# Antibody swaps against a doublecortin domain

The target is a doublecortin domain of human oxygen-regulated protein 1. The site spans a helix, neighbouring strands and loops rich in arginine.

Target sequence: RSLVVFRNGDPKTRRAVLLSRRVTQSFEAFLQHLTEVMQRPVVKLYATDGRRVPSLQAVILSSGAVVAAGREPFKPGNYD

Starting antibody Fv: VH: EVTLKESGPALVKPTQTLTLTCTFSGFSLSALLFVAGWIRQPPGKALEWLANIWFIGYEEYNPSLKNRLTISKDTSKNQVVLTMTNMDPVDTATYYCARERFLSFDVWGQGTMVTVSS VL: DIQMTQSPSSLSASVGDRVTITCLASEDIDGDLAWYQQKPGKAPKLLIYAADNLESGVPSRFSGSGSGTDYTLTISSLQPEDFATYYCQQLYSLPFTFGGGTKVEIK

In silico complex, binder last:
Amino acid sequence: RSLVVFRNGDPKTRRAVLLSRRVTQSFEAFLQHLTEVMQRPVVKLYATDGRRVPSLQAVILSSGAVVAAGREPFKPGNYD
Amino acid sequence: EVTLKESGPALVKPTQTLTLTCTFSGFSLSALLFVAGWIRQPPGKALEWLANIWFIGYEEYNPSLKNRLTISKDTSKNQVVLTMTNMDPVDTATYYCARERFLSFDVWGQGTMVTVSS
Amino acid sequence: DIQMTQSPSSLSASVGDRVTITCLASEDIDGDLAWYQQKPGKAPKLLIYAADNLESGVPSRFSGSGSGTDYTLTISSLQPEDFATYYCQQLYSLPFTFGGGTKVEIK
Repeated sequence: RSLVVFRNGDPKTRRAVLLSRRVTQSFEAFLQHLTEVMQRPVVKLYATDGRRVPSLQAVILSSGAVVAAGREPFKPGNYD
Repeated sequence: EVTLKESGPALVKPTQTLTLTCTFSGFSLSALLFVAGWIRQPPGKALEWLANIWFIGYEEYNPSLKNRLTISKDTSKNQVVLTMTNMDPVDTATYYCARERFLSFDVWGQGTMVTVSS
Repeated sequence: DIQMTQSPSSLSASVGDRVTITCLASEDIDGDLAWYQQKPGKAPKLLIYAADNLESGVPSRFSGSGSGTDYTLTISSLQPEDFATYYCQQLYSLPFTFGGGTKVEIK
């Protein structure tokens, strides 16, 4: 299972992330992993339409893509 | 266990520069989301956030105080330093350092009281 | 700046009472809200993060709820050790503002 992760405000910056048991032990562990992958602080996740993704369960139930953000609010864009 | 301890002067005269040091212990270097911050509380009043520094180097400041504040870190000493210029009696407060993780301040130091008077 | 209006500013309650404290944000903060307890002469202690997540080691009688601009801290059965001042804080945008506090006193 993999997830496409976009950088908030920069839809052309995207990463494929494997959803392994190691990185899905908790939402905190997942955000720490994304911070490493994106090389930027990741503290919030959004769906591509701007809805907040607040939990690991919401990530698992997602459509396969999320937008990774620091503290800034969601920035609309073409996240394809 | 993460612990934080503030150090600095208890008394500062108006117009002087305050320098406060926060010493961290018990944290993991692999935790890239470590953020250290400073919050103050005037006697009997509400808390006011001052500044944060991310261990990756990114700095955040309260915009109303940005021209008076500088936050820095020394990772070799596990220290975060706050400098506040042009102190005034209204800046009299207890100053706390704290760790922020995942949009909350989860570990706090004991605080240090700073009095600004002639 | 986002203003956090906390109510009531103080309340008196008996051991065993259900206590409700509210925090109103001046704009939508998307659940980026923390609750703290502060006892006299002590540093604040985190109780709730992200509006409704209980911090590790905090008793289950504490709970948080709310969304948008309206947030609530509930103590389901007040205990003697819960006498303190409670603060909310938004962490949605700079500066990270606190509410004015709610002092909880014994009746």

Numbering is sequential along each chain, not by an antibody scheme. Every structure and outcome here is a computed prediction, untested by experiment.

## Heavy Phe55→Trp / light Tyr92→Phe

What is the predicted binding outcome of heavy Phe55→Trp / light Tyr92→Phe? A large improvement, making this the running best.

In CDR-H2, heavy Phe55 has no lasting contact. The larger tryptophan lies against target Gln32, Thr35 and Glu36 and hydrogen-bonds to Glu36, which a phenyl ring cannot do. In CDR-L3, light Tyr92 only grazes the target, whereas phenylalanine packs against target Lys44 and Pro73, with a backbone hydrogen bond to Lys44. Either swap may contribute.

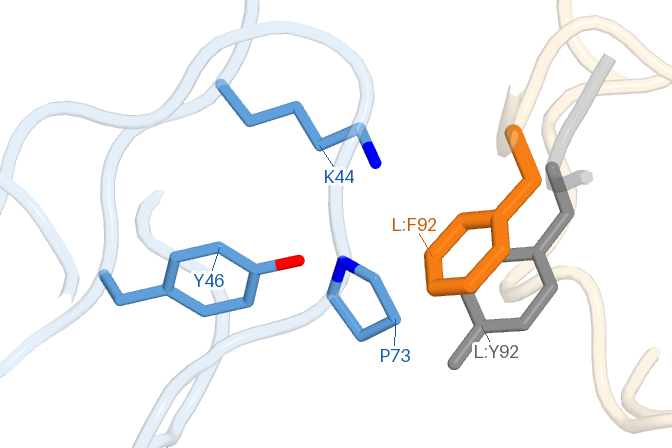
Light Tyr92→Phe is shown with the old side chain gray, the new one orange, and target Lys44, Tyr46 and Pro73 blue. Throughout, dashed lines are the polar contacts of just the one model drawn; the description keeps to bonds found in a majority of the models.

## Heavy Glu100→Gln / light Phe96→Trp

Is heavy Glu100→Gln / light Phe96→Trp predicted to be better, worse or tied? Far worse.

Heavy Glu100 in CDR-H3 forms a salt bridge with target Arg71, and light Phe96 in CDR-L3 rests against that same arginine. The variant cannot be placed reliably, so its contacts are unknown. Lost charge and added bulk are both plausible causes.

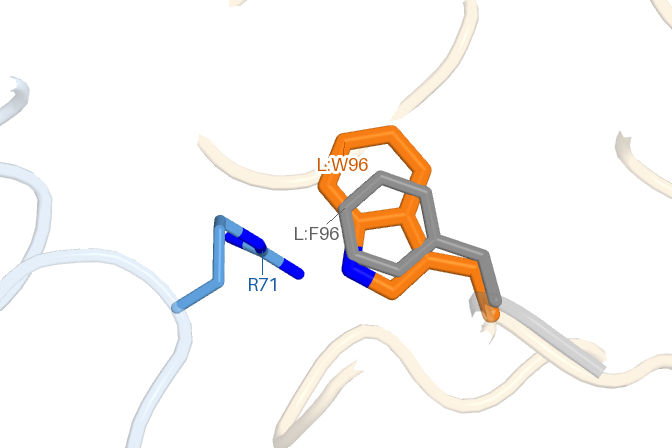
Light Phe96→Trp is shown with target Arg71.

## Heavy Trp55→Pro / heavy Tyr58→Phe

Should we expect heavy Trp55→Pro / heavy Tyr58→Phe to boost binding? No, expect a steep decline.

Proline loses the tryptophan's packing and hydrogen bond on the target helix. Heavy position 58 meets target Pro41 with or without its hydroxyl, so the proline is the likelier cause.

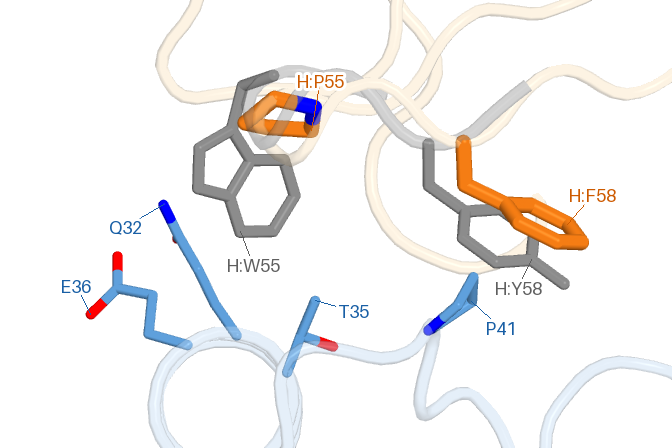
Heavy Trp55→Pro / heavy Tyr58→Phe is shown with target Gln32, Thr35, Glu36 and Pro41.

## Heavy Leu33→Gly / heavy Trp55→Gly

Would heavy Leu33→Gly / heavy Trp55→Gly be predicted to bind less well than the running best? Yes, far less well.

Heavy Leu33 in CDR-H1 leans on target Gln32, which glycine only brushes, and heavy Gly55 holds no stable contact. Elsewhere, light Phe92 loses its hold on target Lys44, suggesting that the disturbance spreads beyond the helix.

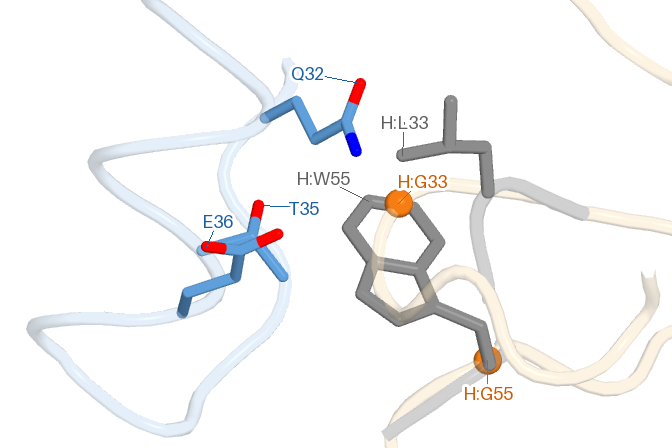
Heavy Leu33→Gly / heavy Trp55→Gly is shown with target Gln32, Thr35 and Glu36.

## Heavy Trp55→Thr / light Phe92→Trp

What does heavy Trp55→Thr / light Phe92→Trp do to predicted binding? It brings a large reduction.

Threonine can form hydrogen bonds but appears too short to engage the helix. Light Trp92 keeps both interactions with target Lys44, yet no longer packs against target Pro73. Both losses may matter.

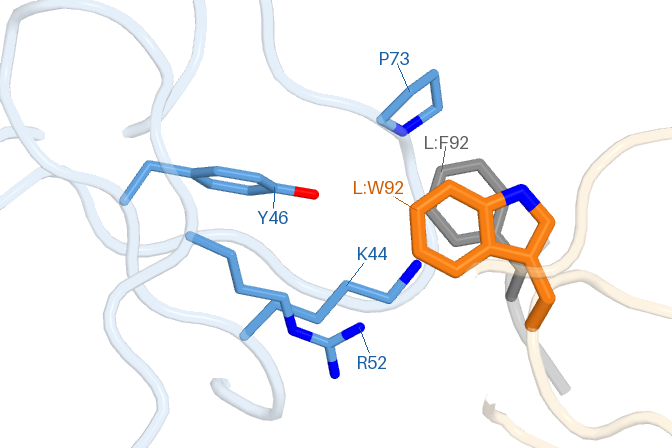
Light Phe92→Trp is shown with target Lys44, Tyr46, Arg52 and Pro73.

## Light Asp32→Lys / light Phe96→Trp

Which prediction fits light Asp32→Lys / light Phe96→Trp: better, worse or tie? Worse, by a wide margin.

Light Asp32 in CDR-L1 pairs with target Arg52, which lysine would tend to repel. Light Trp96 might crowd target Arg71 where phenylalanine fits. Neither variant carrying this tryptophan yields a trustworthy pose, but neither isolates its effect.

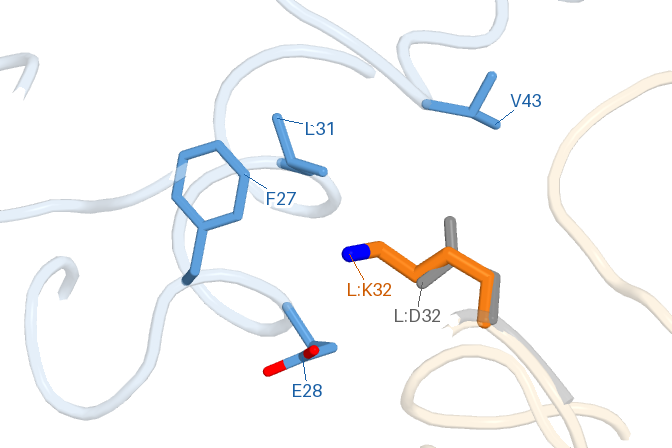
Light Asp32→Lys is shown with the old binder laid onto the new pose, alongside target Phe27, Glu28, Leu31 and Val43.

## Heavy Leu103→Ser / light Leu91→Tyr

Should we expect stronger binding from heavy Leu103→Ser / light Leu91→Tyr? Yes, a boost is predicted, and both swaps join the running best.

Heavy Leu103 in CDR-H3 sits against target Val43; serine gives that up and just grazes target Arg71. In CDR-L3, light Leu91 has no consistent partner, while tyrosine gains packing and a backbone hydrogen bond with target Arg71. An aromatic ring suits arginine's flat, charged end, and the smaller serine may make room for it.

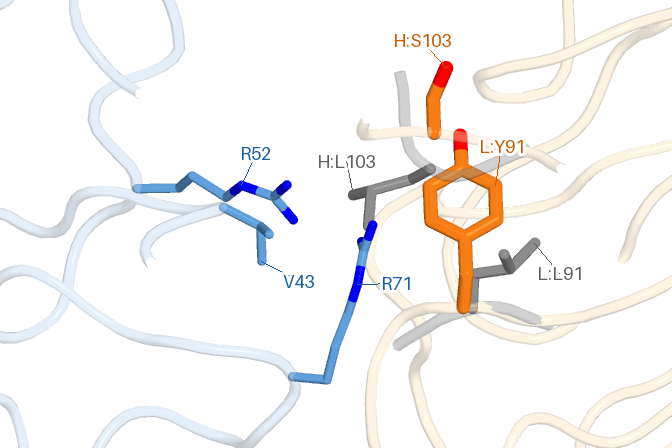
Heavy Leu103→Ser / light Leu91→Tyr is shown with target Val43, Arg52 and Arg71.

## Heavy Trp55→Gln / heavy Phe102→His

Would heavy Trp55→Gln / heavy Phe102→His weaken modelled binding relative to the running best? Yes, it would.

Flexible glutamine merely brushes target Gln32 where tryptophan covers the helix. Heavy Phe102 in CDR-H3 contacts target Glu28, Leu31, Gln32 and Val43, with a backbone hydrogen bond to target Arg71; histidine keeps only a faint touch on Glu28. The two costs cannot be separated here.

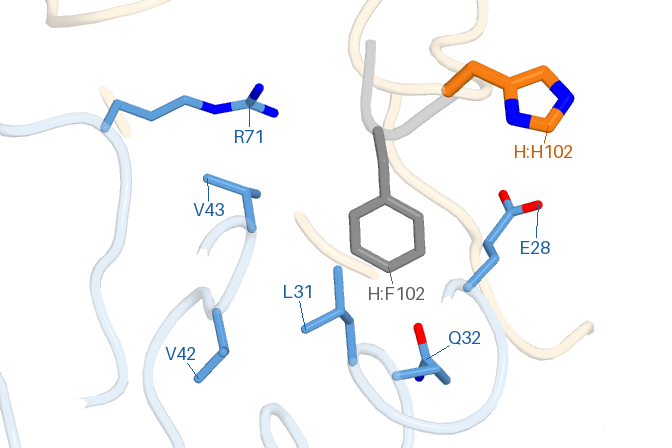
Heavy Phe102→His is shown with target Glu28, Leu31, Gln32, Val43 and Arg71.

## Heavy Leu33→Gly / light Leu94→Ile

What is the computed binding outcome of heavy Leu33→Gly / light Leu94→Ile? No meaningful shift, so the running best stands.

Light Ile94 in CDR-L3 preserves leucine's packing and backbone-to-backbone hydrogen bond with target Arg71. Heavy Gly33 loses most of its contact with target Gln32, but heavy Leu32 now meets target Glu36, perhaps compensating.

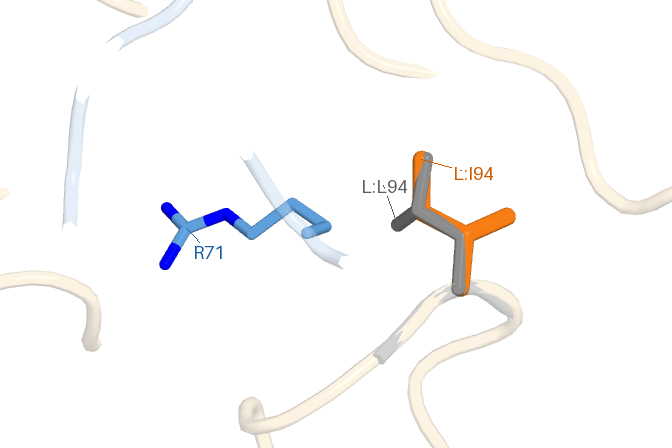
Light Leu94→Ile is shown with target Arg71.

## Heavy Leu33→Gly / heavy Trp55→Gly on the updated design

Is heavy Leu33→Gly / heavy Trp55→Gly now predicted to be better, worse or tied? Slightly worse.

The glycines again surrender packing on target Gln32, Thr35 and Glu36. This time heavy Leu32 gains a backbone hydrogen bond to target Gln32, and light Phe92 loses no contacts. That may explain the milder penalty: the same swaps can cost different amounts in different backgrounds.

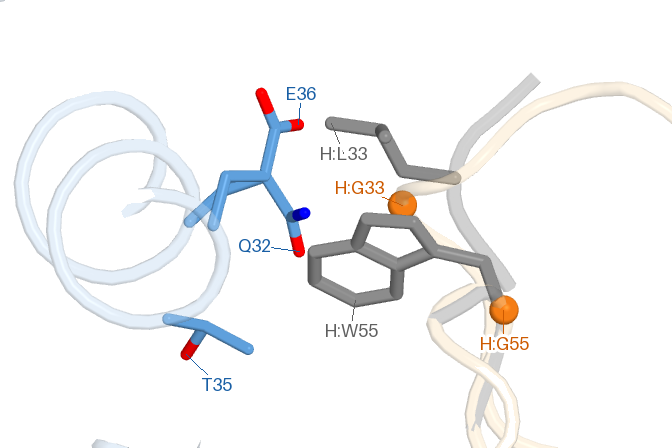
Heavy Leu33→Gly / heavy Trp55→Gly is shown with target Gln32, Thr35 and Glu36.

## Heavy Trp54→Val / light Ser93→Glu

Should we expect heavy Trp54→Val / light Ser93→Glu to boost binding? No, expect a decline.

Heavy Trp54 in CDR-H2 covers target Thr35, Pro41 and Val43, a largely nonpolar patch that the small valine scarcely reaches. Light position 93 only skims target Arg71, Glu72 and Pro73 with either side chain, so the lost ring is the likelier explanation.

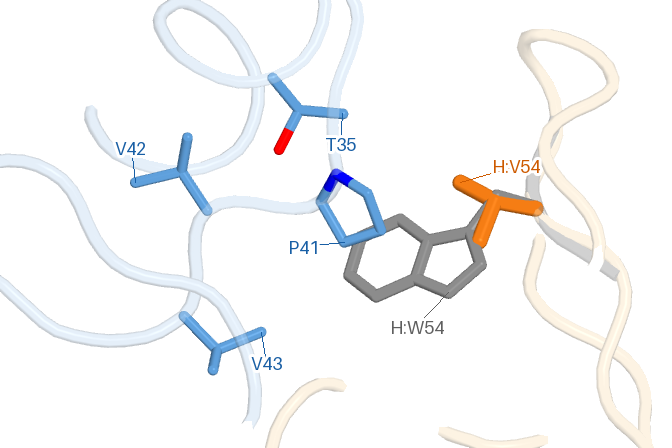
Heavy Trp54→Val is shown with target Thr35, Pro41, Val42 and Val43.

## Heavy Trp54→Val / heavy Phe102→Asn

Would heavy Trp54→Val / heavy Phe102→Asn be expected to bind less well than the running best? Yes, less well.

Valine again only skims target Thr35 and Pro41, while asparagine trades phenylalanine's broad packing for marginal contact with target Glu28. Two declines sharing heavy Val54 point toward that swap without proving it responsible.

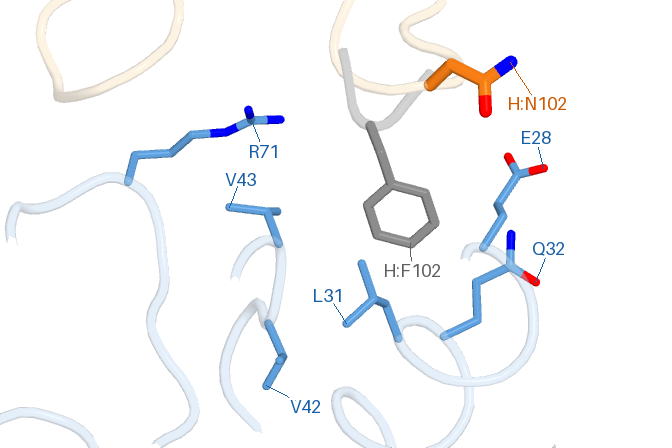
Heavy Phe102→Asn is shown with target Glu28, Leu31, Gln32, Val43 and Arg71.

## Heavy Phe102→Arg / light Phe96→Leu

What is the predicted binding outcome of heavy Phe102→Arg / light Phe96→Leu? An improvement, and both swaps are carried forward.

Heavy Arg102 loses phenylalanine's packing and hardly reaches target Glu28, while light Leu96 rests against target Arg71 as its predecessor does. These contacts do not explain the gain. Charge attraction to target Glu28 or an easier fit beside target Arg71 might contribute. The trial also cautions against blaming the earlier declines on losing heavy Phe102 alone.

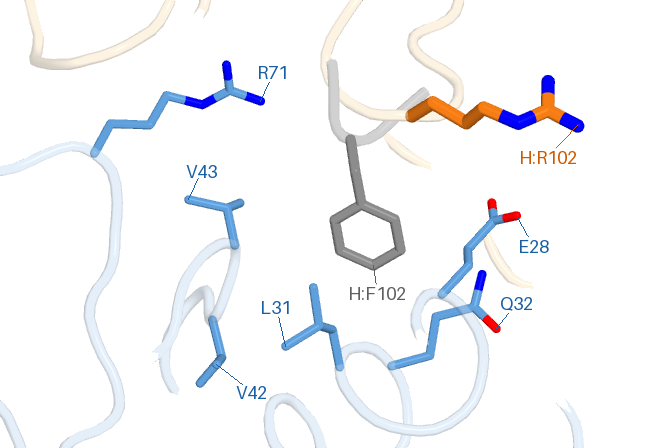
Heavy Phe102→Arg is shown with target Glu28, Leu31, Gln32, Val43 and Arg71.

## Heavy Trp54→Glu / heavy Ser103→Trp

Which prediction fits heavy Trp54→Glu / heavy Ser103→Trp: better, worse or tie? Far worse.

Heavy Glu54 retains contact with target Pro41 but loses target Thr35 and Val43, and puts a charge on a mostly nonpolar surface. Heavy Trp103 packs against target Glu28, Leu31 and Val43, where serine offers little. That added bulk apparently fails to compensate, or does harm itself.

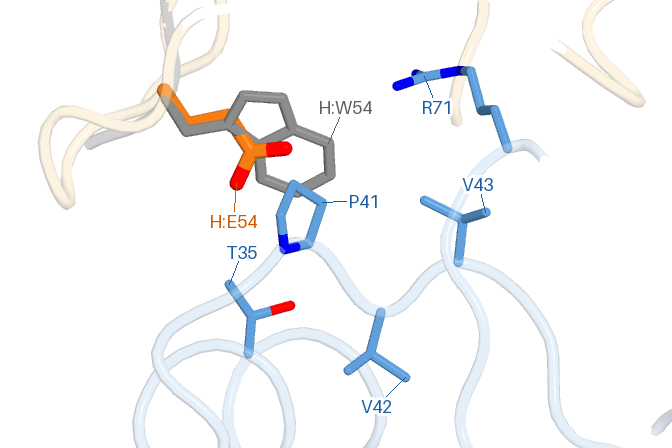
Heavy Trp54→Glu is shown with target Thr35, Pro41, Val42, Val43 and Arg71.

## What this target wants from a binder

The overall best carries heavy Phe55→Trp / Phe102→Arg / Leu103→Ser and light Leu91→Tyr / Tyr92→Phe / Phe96→Leu. It is predicted to bind far better than the start, with a confidently modelled interface.

Final sequence: VH: EVTLKESGPALVKPTQTLTLTCTFSGFSLSALLFVAGWIRQPPGKALEWLANIWWIGYEEYNPSLKNRLTISKDTSKNQVVLTMTNMDPVDTATYYCARERRSSFDVWGQGTMVTVSS VL: DIQMTQSPSSLSASVGDRVTITCLASEDIDGDLAWYQQKPGKAPKLLIYAADNLESGVPSRFSGSGSGTDYTLTISSLQPEDFATYYCQQYFSLPLTFGGGTKVEIK

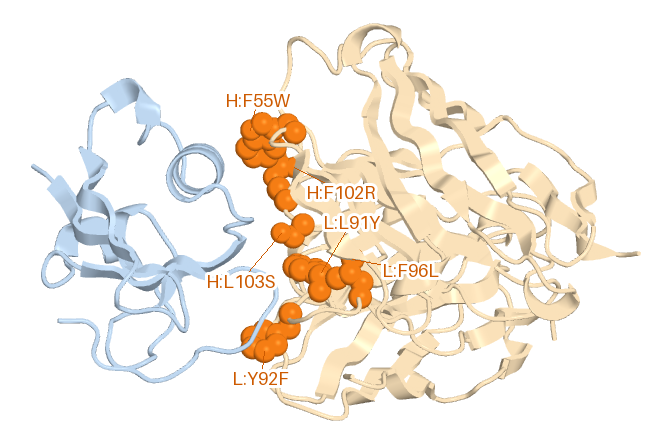
The final complex shows the target in pale blue, the binder in pale orange and side chains that differ from the start as orange spheres.

The predictions favor large aromatic side chains in CDR-H2: heavy Trp54 over target Thr35, Pro41 and Val43, and heavy Trp55 along the helix, hydrogen-bonded to target Glu36. Heavy Ile56 and Tyr58 extend this packing onto the adjacent loop.

They also favor acids facing the target's arginines: heavy Glu100 for Arg71, and light Asp30 and Asp32 for Arg52. Light Leu94 and Leu96 supply medium-sized nonpolar surfaces around target Arg71, while light Phe92 fits against target Lys44 and Pro73. Heavy Ser103 with light Tyr91, and heavy Arg102 with light Leu96, are supported only as pairs.

Since every trial changes two residues, the warnings are inferences. The predictions disfavor smaller or charged replacements at heavy 54, smaller ones at heavy 55, tryptophan at light 96, and neutralizing or reversing the acids that meet the target's arginines.